# Nanobody design against the delta subunit of rod cGMP phosphodiesterase

## The target surface and the starting nanobody

The surface covered by this nanobody is a patch of strands edged by a loop. The strands offer greasy side chains with a few charged ones among them, and the loop is rich in methionine and exposed backbone. The target is the delta subunit of the retinal rod cGMP phosphodiesterase, a protein known for binding lipid-modified partners. Every structure here was modelled, and every change in binding is what a computer predicted, not something seen in an experiment.

Target sequence: MNLRDAETGKILWQGTEDLSVPGVEHEARVPKKILKCKAVSRELNFSSAEQMEKFRLEQKVFFKGQCLEEWFFEFGFVIPNSMNTWQSLIEAAPESQMMPANVLTGNVVIETKFYDDNLLVSTSRVRLFYV

Starting nanobody sequence: QVKLQESGGGLVQPGESLTLSCAVSVRVSSFAITGWYRQAPGKQREMVASIFRGGVTDYLDSVKGRFTVSRDNTKNTVKLQMNSLKPEDTAIYYCNALLSPGGYLYGYWGQGTQVTVSS

Backbone model:
């Protein structure tokens, strides 16, 4: 997964760990400087050994154990062993500021549920640290 | 344009109480979290009390039992009742309202109100 400054196109963070592995809380250590960006492009790379008819995600953002936001992504048909990229744009609200790293680090958890249509395939949890 | 305006700060003696109020220029229920932070000279800004949209509250350990955060969705205000104030509570208190677009937590801040607890 890549995080990119959407204004400059510069890659700010590049993760190589398979964050979709279930059964554990994963950790992601991202640079503090990402908190200065007005907009960030999030790029998720994925593939599947098996065909999926209607691949989709349900993603929840937790802060200090409370769900703040839920995302829905629908990709659809996935060809076995194909290389796929999902890109989303995350923008700051006008005149808002990113919260300080000391407030956020260790307190943000991203929960992702992977579906083929209505079949839950796996659940992933990633805790964010700003370093 | 979102504006947060704090009021109710001042100079008090140890053991006294203050109520801080924050007027929010938009529907306060549109935010995922609202609450209060403080910053003493030379220190980092720290969370004092927060209230989530669903009503769950969170407090800094050193203020639990003394401070109470509340939200009035009709008046668009967030209040901090501060009881049994101590000299270590001296700080600038900031109202904060927070959104979470895509898991990136963005906030609006007030200008701050000074609370001074002198012995």
């Amino acid at each position: 997964m890549n995080l990119r400054d959407a204004e400059t196109g510069k890659i700010l963070w590049q993760g190589t760990e398979d964050l979709s592995v279930p059964g554990v809380e994963h950790e992601a250590r991202v640079p503090k400087k990402i908190l200065k960006c007005k907009a960030v492009s999030r790029e998720l790379n994925f593939s599947s050994a098996e065909q999926m008819e209607k691949f989709r995600l349900e993603q929840k953002v937790f802060f200090k154990g409370q769900c703040l936001e839920e995302w829905f992504f629908e990709f659809g048909f996935v060809i076995p062993n194909s290389m796929n990229t999902w890109q989303s744009l995350i923008e700051a609200a006008p005149e808002s500021q990113m919260m300080p790293a000391n407030v956020l680090t260790g307190n943000v958890v991203i929960e992702t549920k992977f579906y083929d249509d209505n079949l839950l395939v796996s659940t992933s949890r990633v805790r964010l640290f700003y370093v | 344009q979102v504006k947060l305006q704090e009021s109710g700060g001042g100079l008090v003696q140890p053991g006294e109480s203050l109520t801080l109020s924050c007027a929010v220029s938009v529907r306060v229920s549109s935010f995922a979290i609202t609450g209060w932070y403080r910053q003493a000279p030379g220190k980092q800004r720290e969370m004092v009390a927060s209230i989530f949209r669903g009503g769950v509250t969170d407090y800094l350990d050193s203020v639990k039992g003394r401070f109470t955060v509340s939200r009035d969705n009709t008046k668009n205000t967030v209040k901090l009742q501060m009881n049994s104030l101590k000299p270590e509570d001296t700080a600038i208190y900031y109202c904060n309202a927070l959104l979470s677009p895509g898991g990136y937590l963005y906030g609006y801040w007030g200008q701050g109100t000074q609370v001074t607890v002198s012995s």

Residues are numbered sequentially along each chain as shown. In the starting model, CDR3 did most of the work. The binder's Leu105 packed on the target's Phe63 and Leu104, while Tyr104 reached the target's Ile34, Val40, Ile90 and Met98. Tyr106 and Tyr108 lay along the target loop from Glu91 to Met98. CDR2 added Phe52, packed on the target's Phe63, Gln66 and Leu68, and Asp58, in a salt bridge with the target's Lys64. CDR1 contributed Ala32 and Ile33 near the target's Leu68.

Each design below was made from the current lead, the best design up to that point, and compared with it.

## CDR3 against the target loop

The first design carried p.Gly107Ala. Gly107, late in CDR3, shared a backbone-to-backbone hydrogen bond with the target's Gln97. Computed binding was essentially unchanged, and the lead stayed as it was. Ala107 kept that hydrogen bond and packed on the target's Met99, while the binder's Asn96 and Trp109 lost their own packing there. The gain and the losses may simply have offset each other.

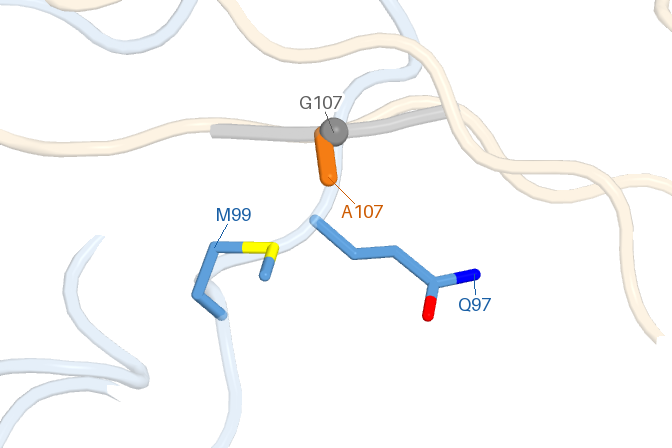
Close-up of p.Gly107Ala, with the old side chain in gray, the new one in orange and the target's Gln97 and Met99 in blue. Dashes in these pictures mark polar contacts in a single prediction; the text follows the consensus of the predictions, so the two can differ.

The next design carried p.Tyr108Arg. Tyr108 hydrogen-bonded through its side chain to the backbone of the target's Pro94 and packed on the target's Glu95 and Ser96. This was a poorer predicted binder, and the mutation was dropped. The model did not settle on a reliable placement, so the new contacts are unknown. One likely factor is the loss of the aromatic ring that had packed on the loop.

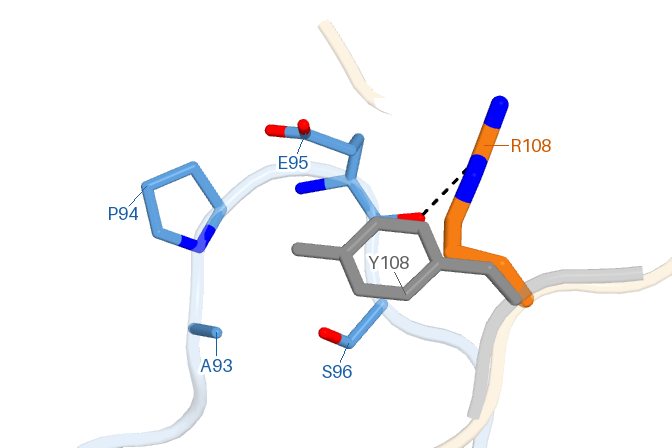
Close-up of p.Tyr108Arg with the target's Ala93, Pro94, Glu95 and Ser96.

Three CDR3 mutations then came together: p.Ser100Ala/p.Gly102Asp/p.Leu105Asn. Ser100 packed on the target's Leu68 and hydrogen-bonded to its Glu69. Gly102 made backbone hydrogen bonds to the target's Arg42 and Glu69, and Leu105 filled the greasy spot by Phe63 and Leu104. Computed binding went down, and the lead was kept. No trustworthy arrangement was predicted. Polar Asn105 probably suited the greasy spot less well than leucine, but the three effects cannot be separated.

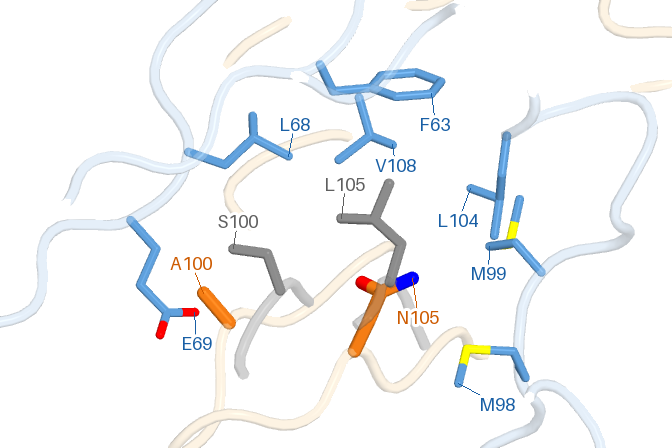
Close-up of p.Leu105Asn and p.Ser100Ala, laid onto the earlier design's pose, with the target's Phe63, Leu68, Glu69, Met98, Met99, Leu104 and Val108.

## The CDR2 aromatic

In CDR2, the design tested was p.Phe52Lys. Phe52 lay against the target's Phe63, Gln66 and Leu68. The variant was a poorer predicted binder and was not carried forward. Its contacts could not be modelled with confidence. The likely problem is that a charged lysine replaced an aromatic ring beside two greasy target residues.

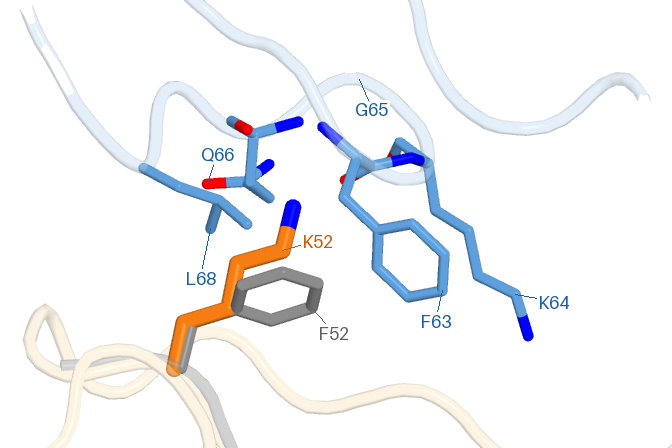
Close-up of p.Phe52Lys, laid onto the earlier design's pose, with the target's Phe63, Lys64, Gly65, Gln66 and Leu68.

## The middle of CDR3

Attention returned to CDR3 with p.Tyr104Arg. Tyr104 packed on the target's Ile34, Val40, Ile90 and Met98. The computed binding barely moved, so the lead did not change. Arg104 still packed on Val40, Ile90 and Met98, added Cys37, and hydrogen-bonded through its side chain to the backbone of the target's Ile34 and Cys37. Those new bonds may have made up for the lost ring.

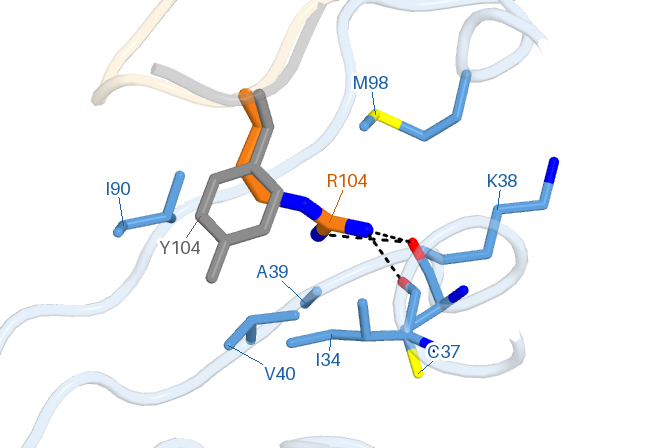
Close-up of p.Tyr104Arg with the target's Ile34, Cys37, Lys38, Ala39, Val40, Ile90 and Met98.

The following design carried p.Leu99Glu. Leu99 sat at the margin, with only slight contact to the target's Ala93. Again there was no real change in predicted binding, and the lead stood. Glu99 touched Ala93 just as lightly. The binder's Tyr108 lost its hydrogen bond to the backbone of Pro94, yet the prediction held. Position 99 probably matters little because it sits at the edge.

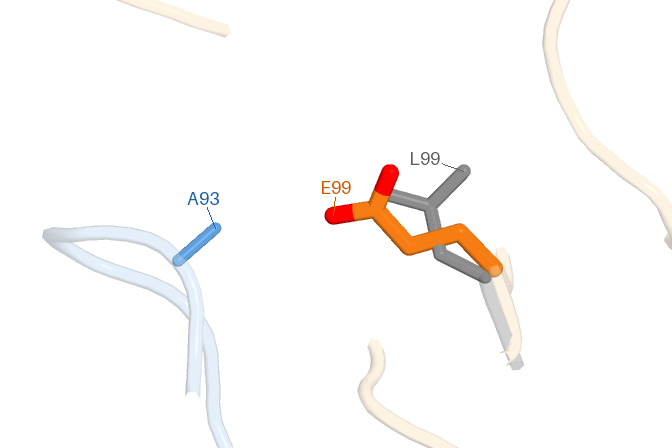
Close-up of p.Leu99Glu with the target's Ala93.

One position earlier, the mutation was p.Leu98Trp. Leu98 packed on the target's Met99. This design was a better predicted binder and became the current lead. Trp98 covered the target's Met98, Met99 and Pro100, and the binder's Leu105 now packed on Met99 as well. A few framework contacts were lost, including that of Tyr37 with Met99. The likeliest reason for the gain is the larger nonpolar surface of tryptophan over the methionines.

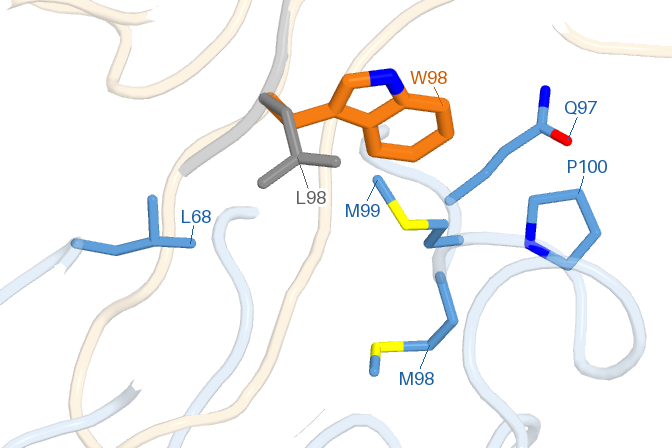
Close-up of p.Leu98Trp with the target's Leu68, Gln97, Met98, Met99 and Pro100.

Next came p.Pro101Arg, added to the Trp98 lead. Pro101 had only glancing contact with the target's Glu69, Trp71, Ile90 and Glu91. Computed binding went up by a large margin, and this design became the current lead. The side chain of Arg101 hydrogen-bonded to the backbone of the target's Glu91 and Ala92 and packed on Ala93, while its own backbone hydrogen-bonded to Glu69. The binder's Arg53 also gained a hydrogen bond to the backbone of Leu68. A long, polar side chain here probably gave the loop a hold that proline could not.

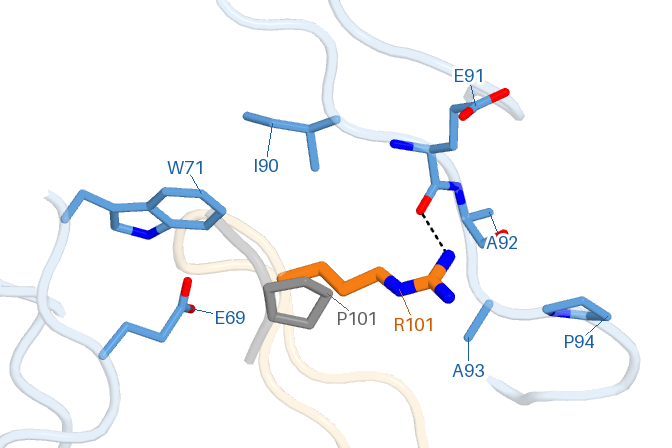
Close-up of p.Pro101Arg with the target's Glu69, Trp71, Ile90, Glu91, Ala92, Ala93 and Pro94.

## CDR1, CDR2 and CDR3 in combination

A design spanning two loops carried p.Arg53Ser/p.Asp58Glu/p.Gly107Leu. Arg53 hydrogen-bonded to the backbone of the target's Leu68, Asp58 held the salt bridge with Lys64, and Gly107 kept its backbone bond with Gln97. Computed binding fell sharply, and the lead was kept. The binding arrangement was left uncertain. Leucine's bulk in place of glycine may have crowded the loop, though nothing here isolates it from the other two.

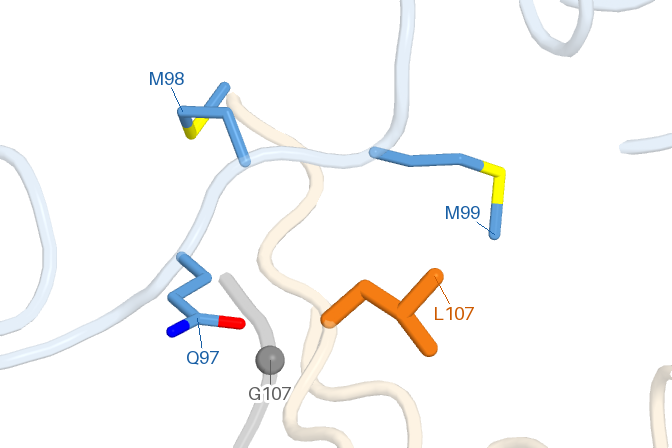
Close-up of p.Gly107Leu with the target's Gln97, Met98 and Met99.

Another triple joined CDR1 to CDR3: p.Ile33Leu/p.Trp98Ser/p.Ser100Met. Ile33 packed on the target's Phe63, Trp98 on Met99, and Ser100 on Leu68 and Glu69, with a hydrogen bond to Glu69. It was a far poorer predicted binder, and none of the three was kept. Leu33 still packed on Phe63, but Ser98 scarcely reached Met99. Met100 added packing on Val61 and lost the hydrogen bond to Glu69. The side-chain bonds of Arg101 to the target loop vanished too. Losing the bulk of tryptophan plausibly contributed, but the blame cannot be divided.

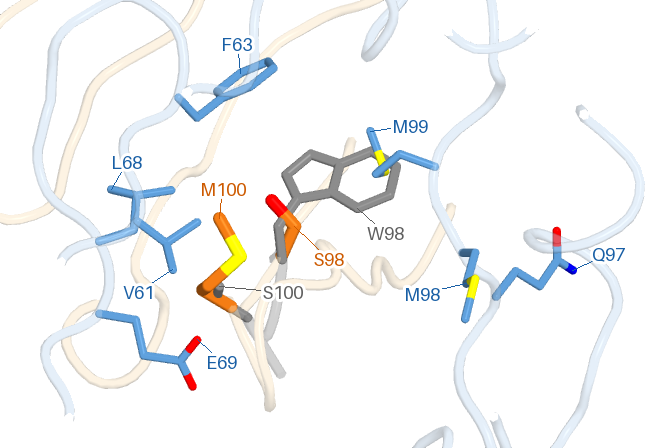
Close-up of p.Ser100Met and p.Trp98Ser with the target's Val61, Phe63, Leu68, Glu69, Gln97, Met98 and Met99.

## The CDR3 glycine and the CDR1 isoleucine

Then p.Gly103Ala was tested alone. Gly103 made a backbone hydrogen bond to the target's Glu69. Predicted binding went down, and glycine stayed in the lead. Ala103 kept that bond and even packed on the target's Val61 and Ile110, but neighbouring Gly102 lost its backbone bond to Arg42. That loss may be part of the cost; the contacts alone do not explain the result fully.

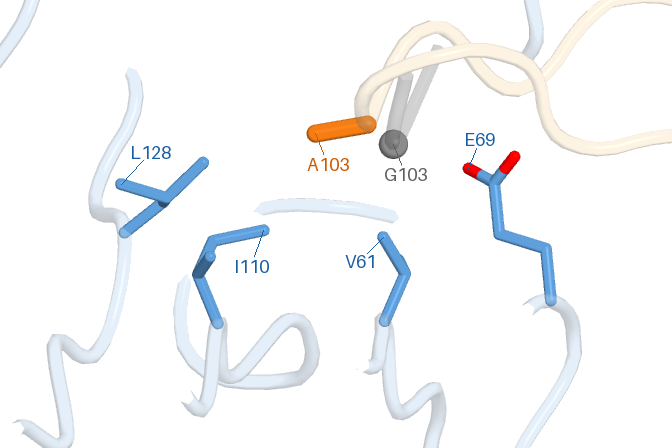
Close-up of p.Gly103Ala with the target's Val61, Glu69, Ile110 and Leu128.

In CDR1, the mutation was p.Ile33Glu. Ile33 packed on the target's Phe63. Computed binding dropped steeply, and the lead was unchanged. Glu33 made only faint contact with the target's Phe63 and Met99. A negative charge is a poor match for such nonpolar neighbours, which probably explains the drop.

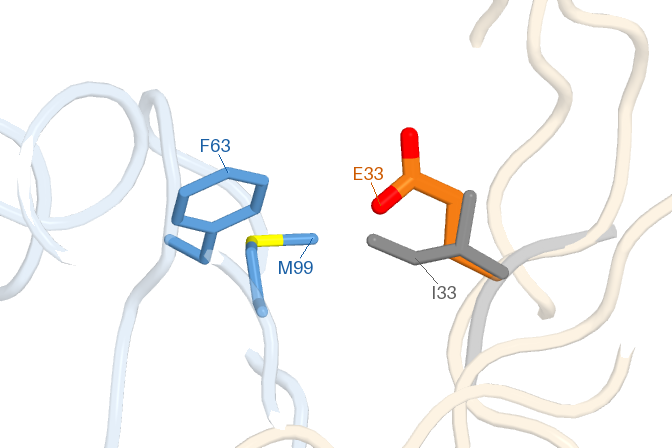
Close-up of p.Ile33Glu with the target's Phe63 and Met99.

## The hydrophobic stretch of CDR3

The next design combined p.Gly103Lys/p.Leu105Phe/p.Tyr106Phe. In the lead, Gly103 bonded to Glu69 through its backbone, Leu105 packed on the target's Phe63, Leu68, Met99 and Leu104, and Tyr106 packed on Ala92, Ala93 and Met98. The result was a much poorer predicted binder, and it was set aside. The new contacts could not be placed reliably. Large side chains at 103 and 105 may not have fitted, but the three mutations were not tested apart.

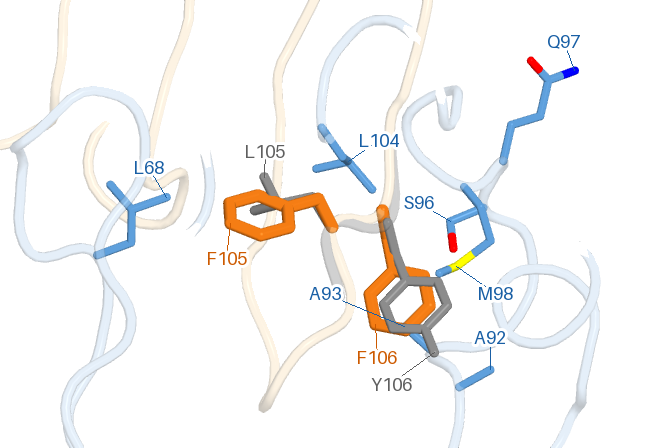
Close-up of p.Leu105Phe and p.Tyr106Phe with the target's Leu68, Ala92, Ala93, Ser96, Gln97, Met98 and Leu104.

Position 105 was then changed alone, with p.Leu105Ser. Besides its packing, Leu105 shared a backbone-to-backbone hydrogen bond with the target's Met99. Computed binding went down by a wide margin, so leucine remained. No dependable structure came with the prediction. Serine is small and polar, and probably left the greasy pocket around Phe63 and Leu104 poorly filled.

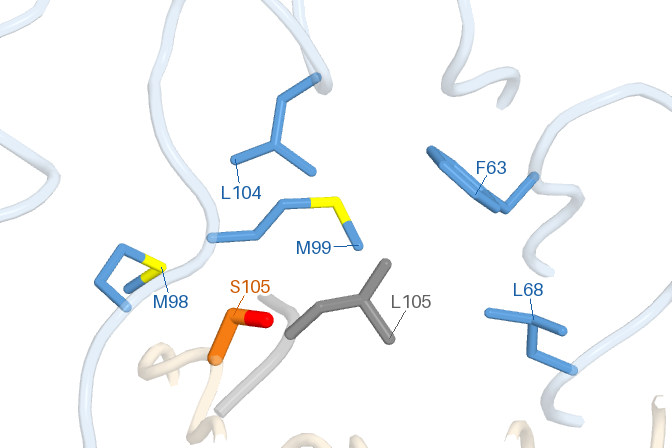
Close-up of p.Leu105Ser, laid onto the earlier design's pose, with the target's Phe63, Leu68, Met98, Met99 and Leu104.

A further CDR3 triple was p.Trp98Tyr/p.Gly107Leu/p.Tyr108Trp. Trp98 packed on the target's Met99, Gly107 bonded to Gln97 through its backbone, and Tyr108 hydrogen-bonded to the backbone of Pro94 while packing on Glu95 and Ser96. This was a far poorer predicted binder, and the lead held. The model was unsure how it would sit. All three replacements kept or added nonpolar bulk, so lost greasiness is not an obvious cause, and the fault cannot be assigned to one of them.

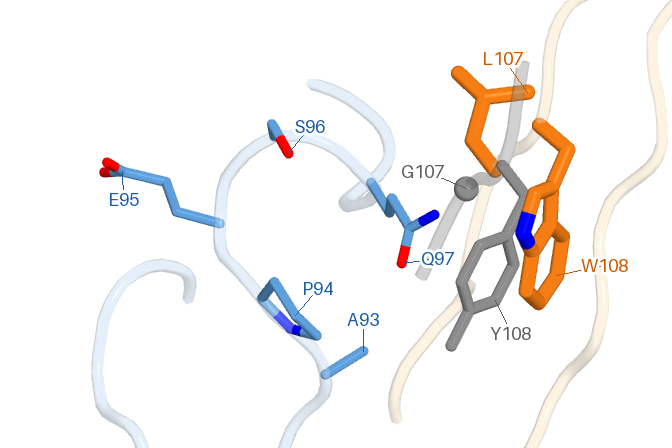
Close-up of p.Tyr108Trp and p.Gly107Leu with the target's Ala93, Pro94, Glu95, Ser96 and Gln97.

## CDR2 over the strands

Three CDR2 mutations were tested together: p.Phe52Tyr/p.Arg53Thr/p.Asp58Glu. Phe52 packed on the target's Phe63, Gln66 and Leu68, Arg53 hydrogen-bonded to the backbone of Leu68, and Asp58 paired with Lys64. The combination was a better predicted binder and became the current lead. Tyr52 kept all three packing partners and Glu58 kept the salt bridge, while Thr53 gave up the hydrogen bond and only grazed the target's Cys67. The listed contacts show no clear source for the gain, and the credit belongs to the set.

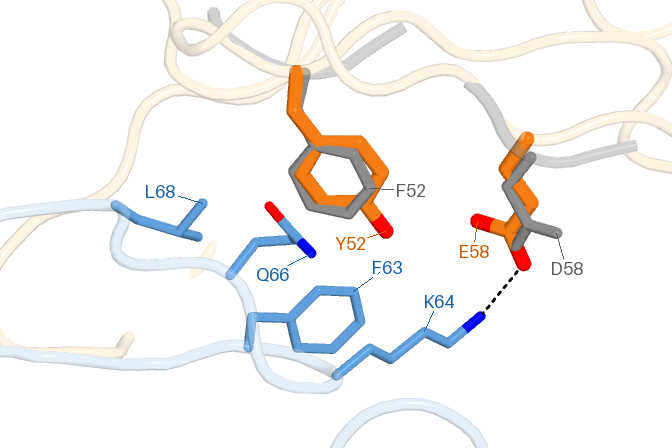
Close-up of p.Phe52Tyr and p.Asp58Glu with the target's Phe63, Lys64, Gln66 and Leu68.

## CDR3 beside the strands

With that lead, p.Tyr104Pro was tried. Tyr104 packed on the target's Leu35, Ile90 and Met98. The computed binding went down, and tyrosine was retained. Pro104 still packed on Leu35 and Met98 but not Ile90. Gly103 lost its backbone bond to Glu69, and Arg101 lost its bond to the backbone of Ala92. Proline's smaller, more rigid side chain probably served the site less well.

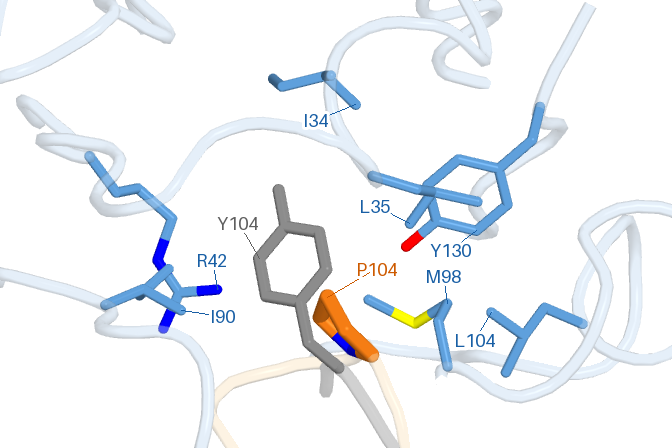
Close-up of p.Tyr104Pro with the target's Ile34, Leu35, Arg42, Ile90, Met98, Leu104 and Tyr130.

In p.Ser100Tyr, the residue replaced was the small serine that packed on the target's Leu68 and Glu69 and hydrogen-bonded to Glu69. Computed binding fell heavily, and Ser100 stayed. The model offered no firm view of the new contacts. A bulky ring probably had too little room where serine had fitted.

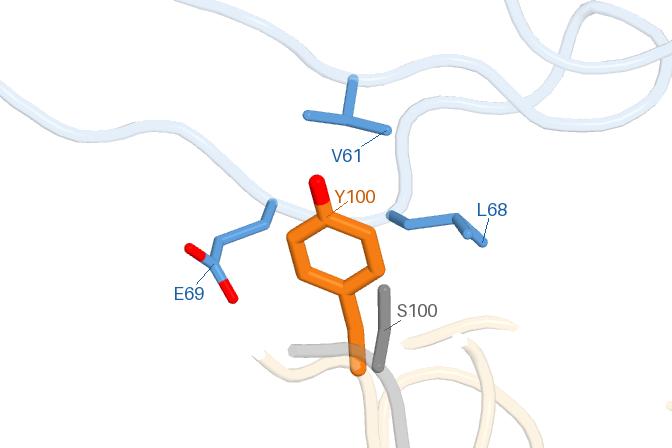
Close-up of p.Ser100Tyr with the target's Val61, Leu68 and Glu69.

## The best design and what this target wants

The best design overall was therefore the one combining p.Phe52Tyr/p.Arg53Thr/p.Asp58Glu with p.Leu98Trp and p.Pro101Arg. It was a far better predicted binder than the starting nanobody.

Final nanobody sequence: QVKLQESGGGLVQPGESLTLSCAVSVRVSSFAITGWYRQAPGKQREMVASIYTGGVTEYLDSVKGRFTVSRDNTKNTVKLQMNSLKPEDTAIYYCNAWLSRGGYLYGYWGQGTQVTVSS

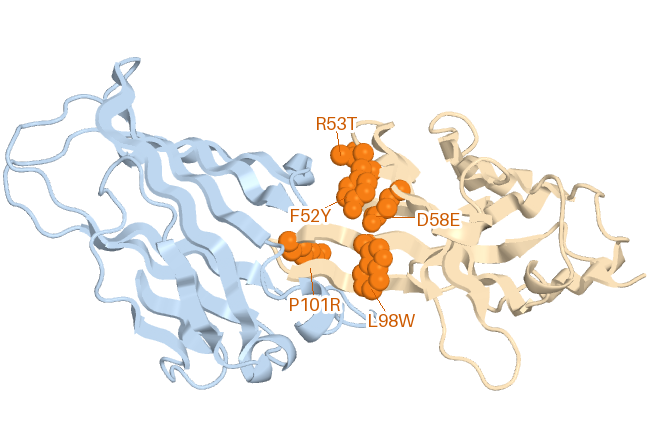
The whole final complex, with the target in pale blue, the binder in pale orange and the side chains that differ from the start as orange spheres.

The predictions favored a CDR3 that combined greasy packing with hydrogen bonds to the target's backbone. Leucine at 105 suited the pocket formed by the target's Phe63, Leu68, Met99 and Leu104; serine there was costly, and the designs with asparagine or phenylalanine also lost, though in company. Tryptophan at 98 suited the methionine-rich loop. Arginine at 101 gave the largest gain, with its side chain reaching the backbone of Glu91 and Ala92.

Small residues were favored where CDR3 ran close to the target's Glu69. Serine at 100 outdid tyrosine, and glycine at 103 outdid alanine. At 107, alanine was tolerated, while leucine appeared only in losing combinations. Tyrosine at 108 was preferred to arginine. Position 104 was more forgiving, since arginine matched tyrosine but proline did not, and position 99 accepted a charge without much effect.

Beyond CDR3, the predictions favored a nonpolar residue at 33 over glutamate, and an aromatic at 52 over lysine. An acid at 58 could pair with the target's Lys64, but glutamate appeared in both a winning and a losing set, so its own value over aspartate is unknown. The main things to avoid were charge or polarity facing the target's Phe63, and bulk where CDR3 passes close to Glu69.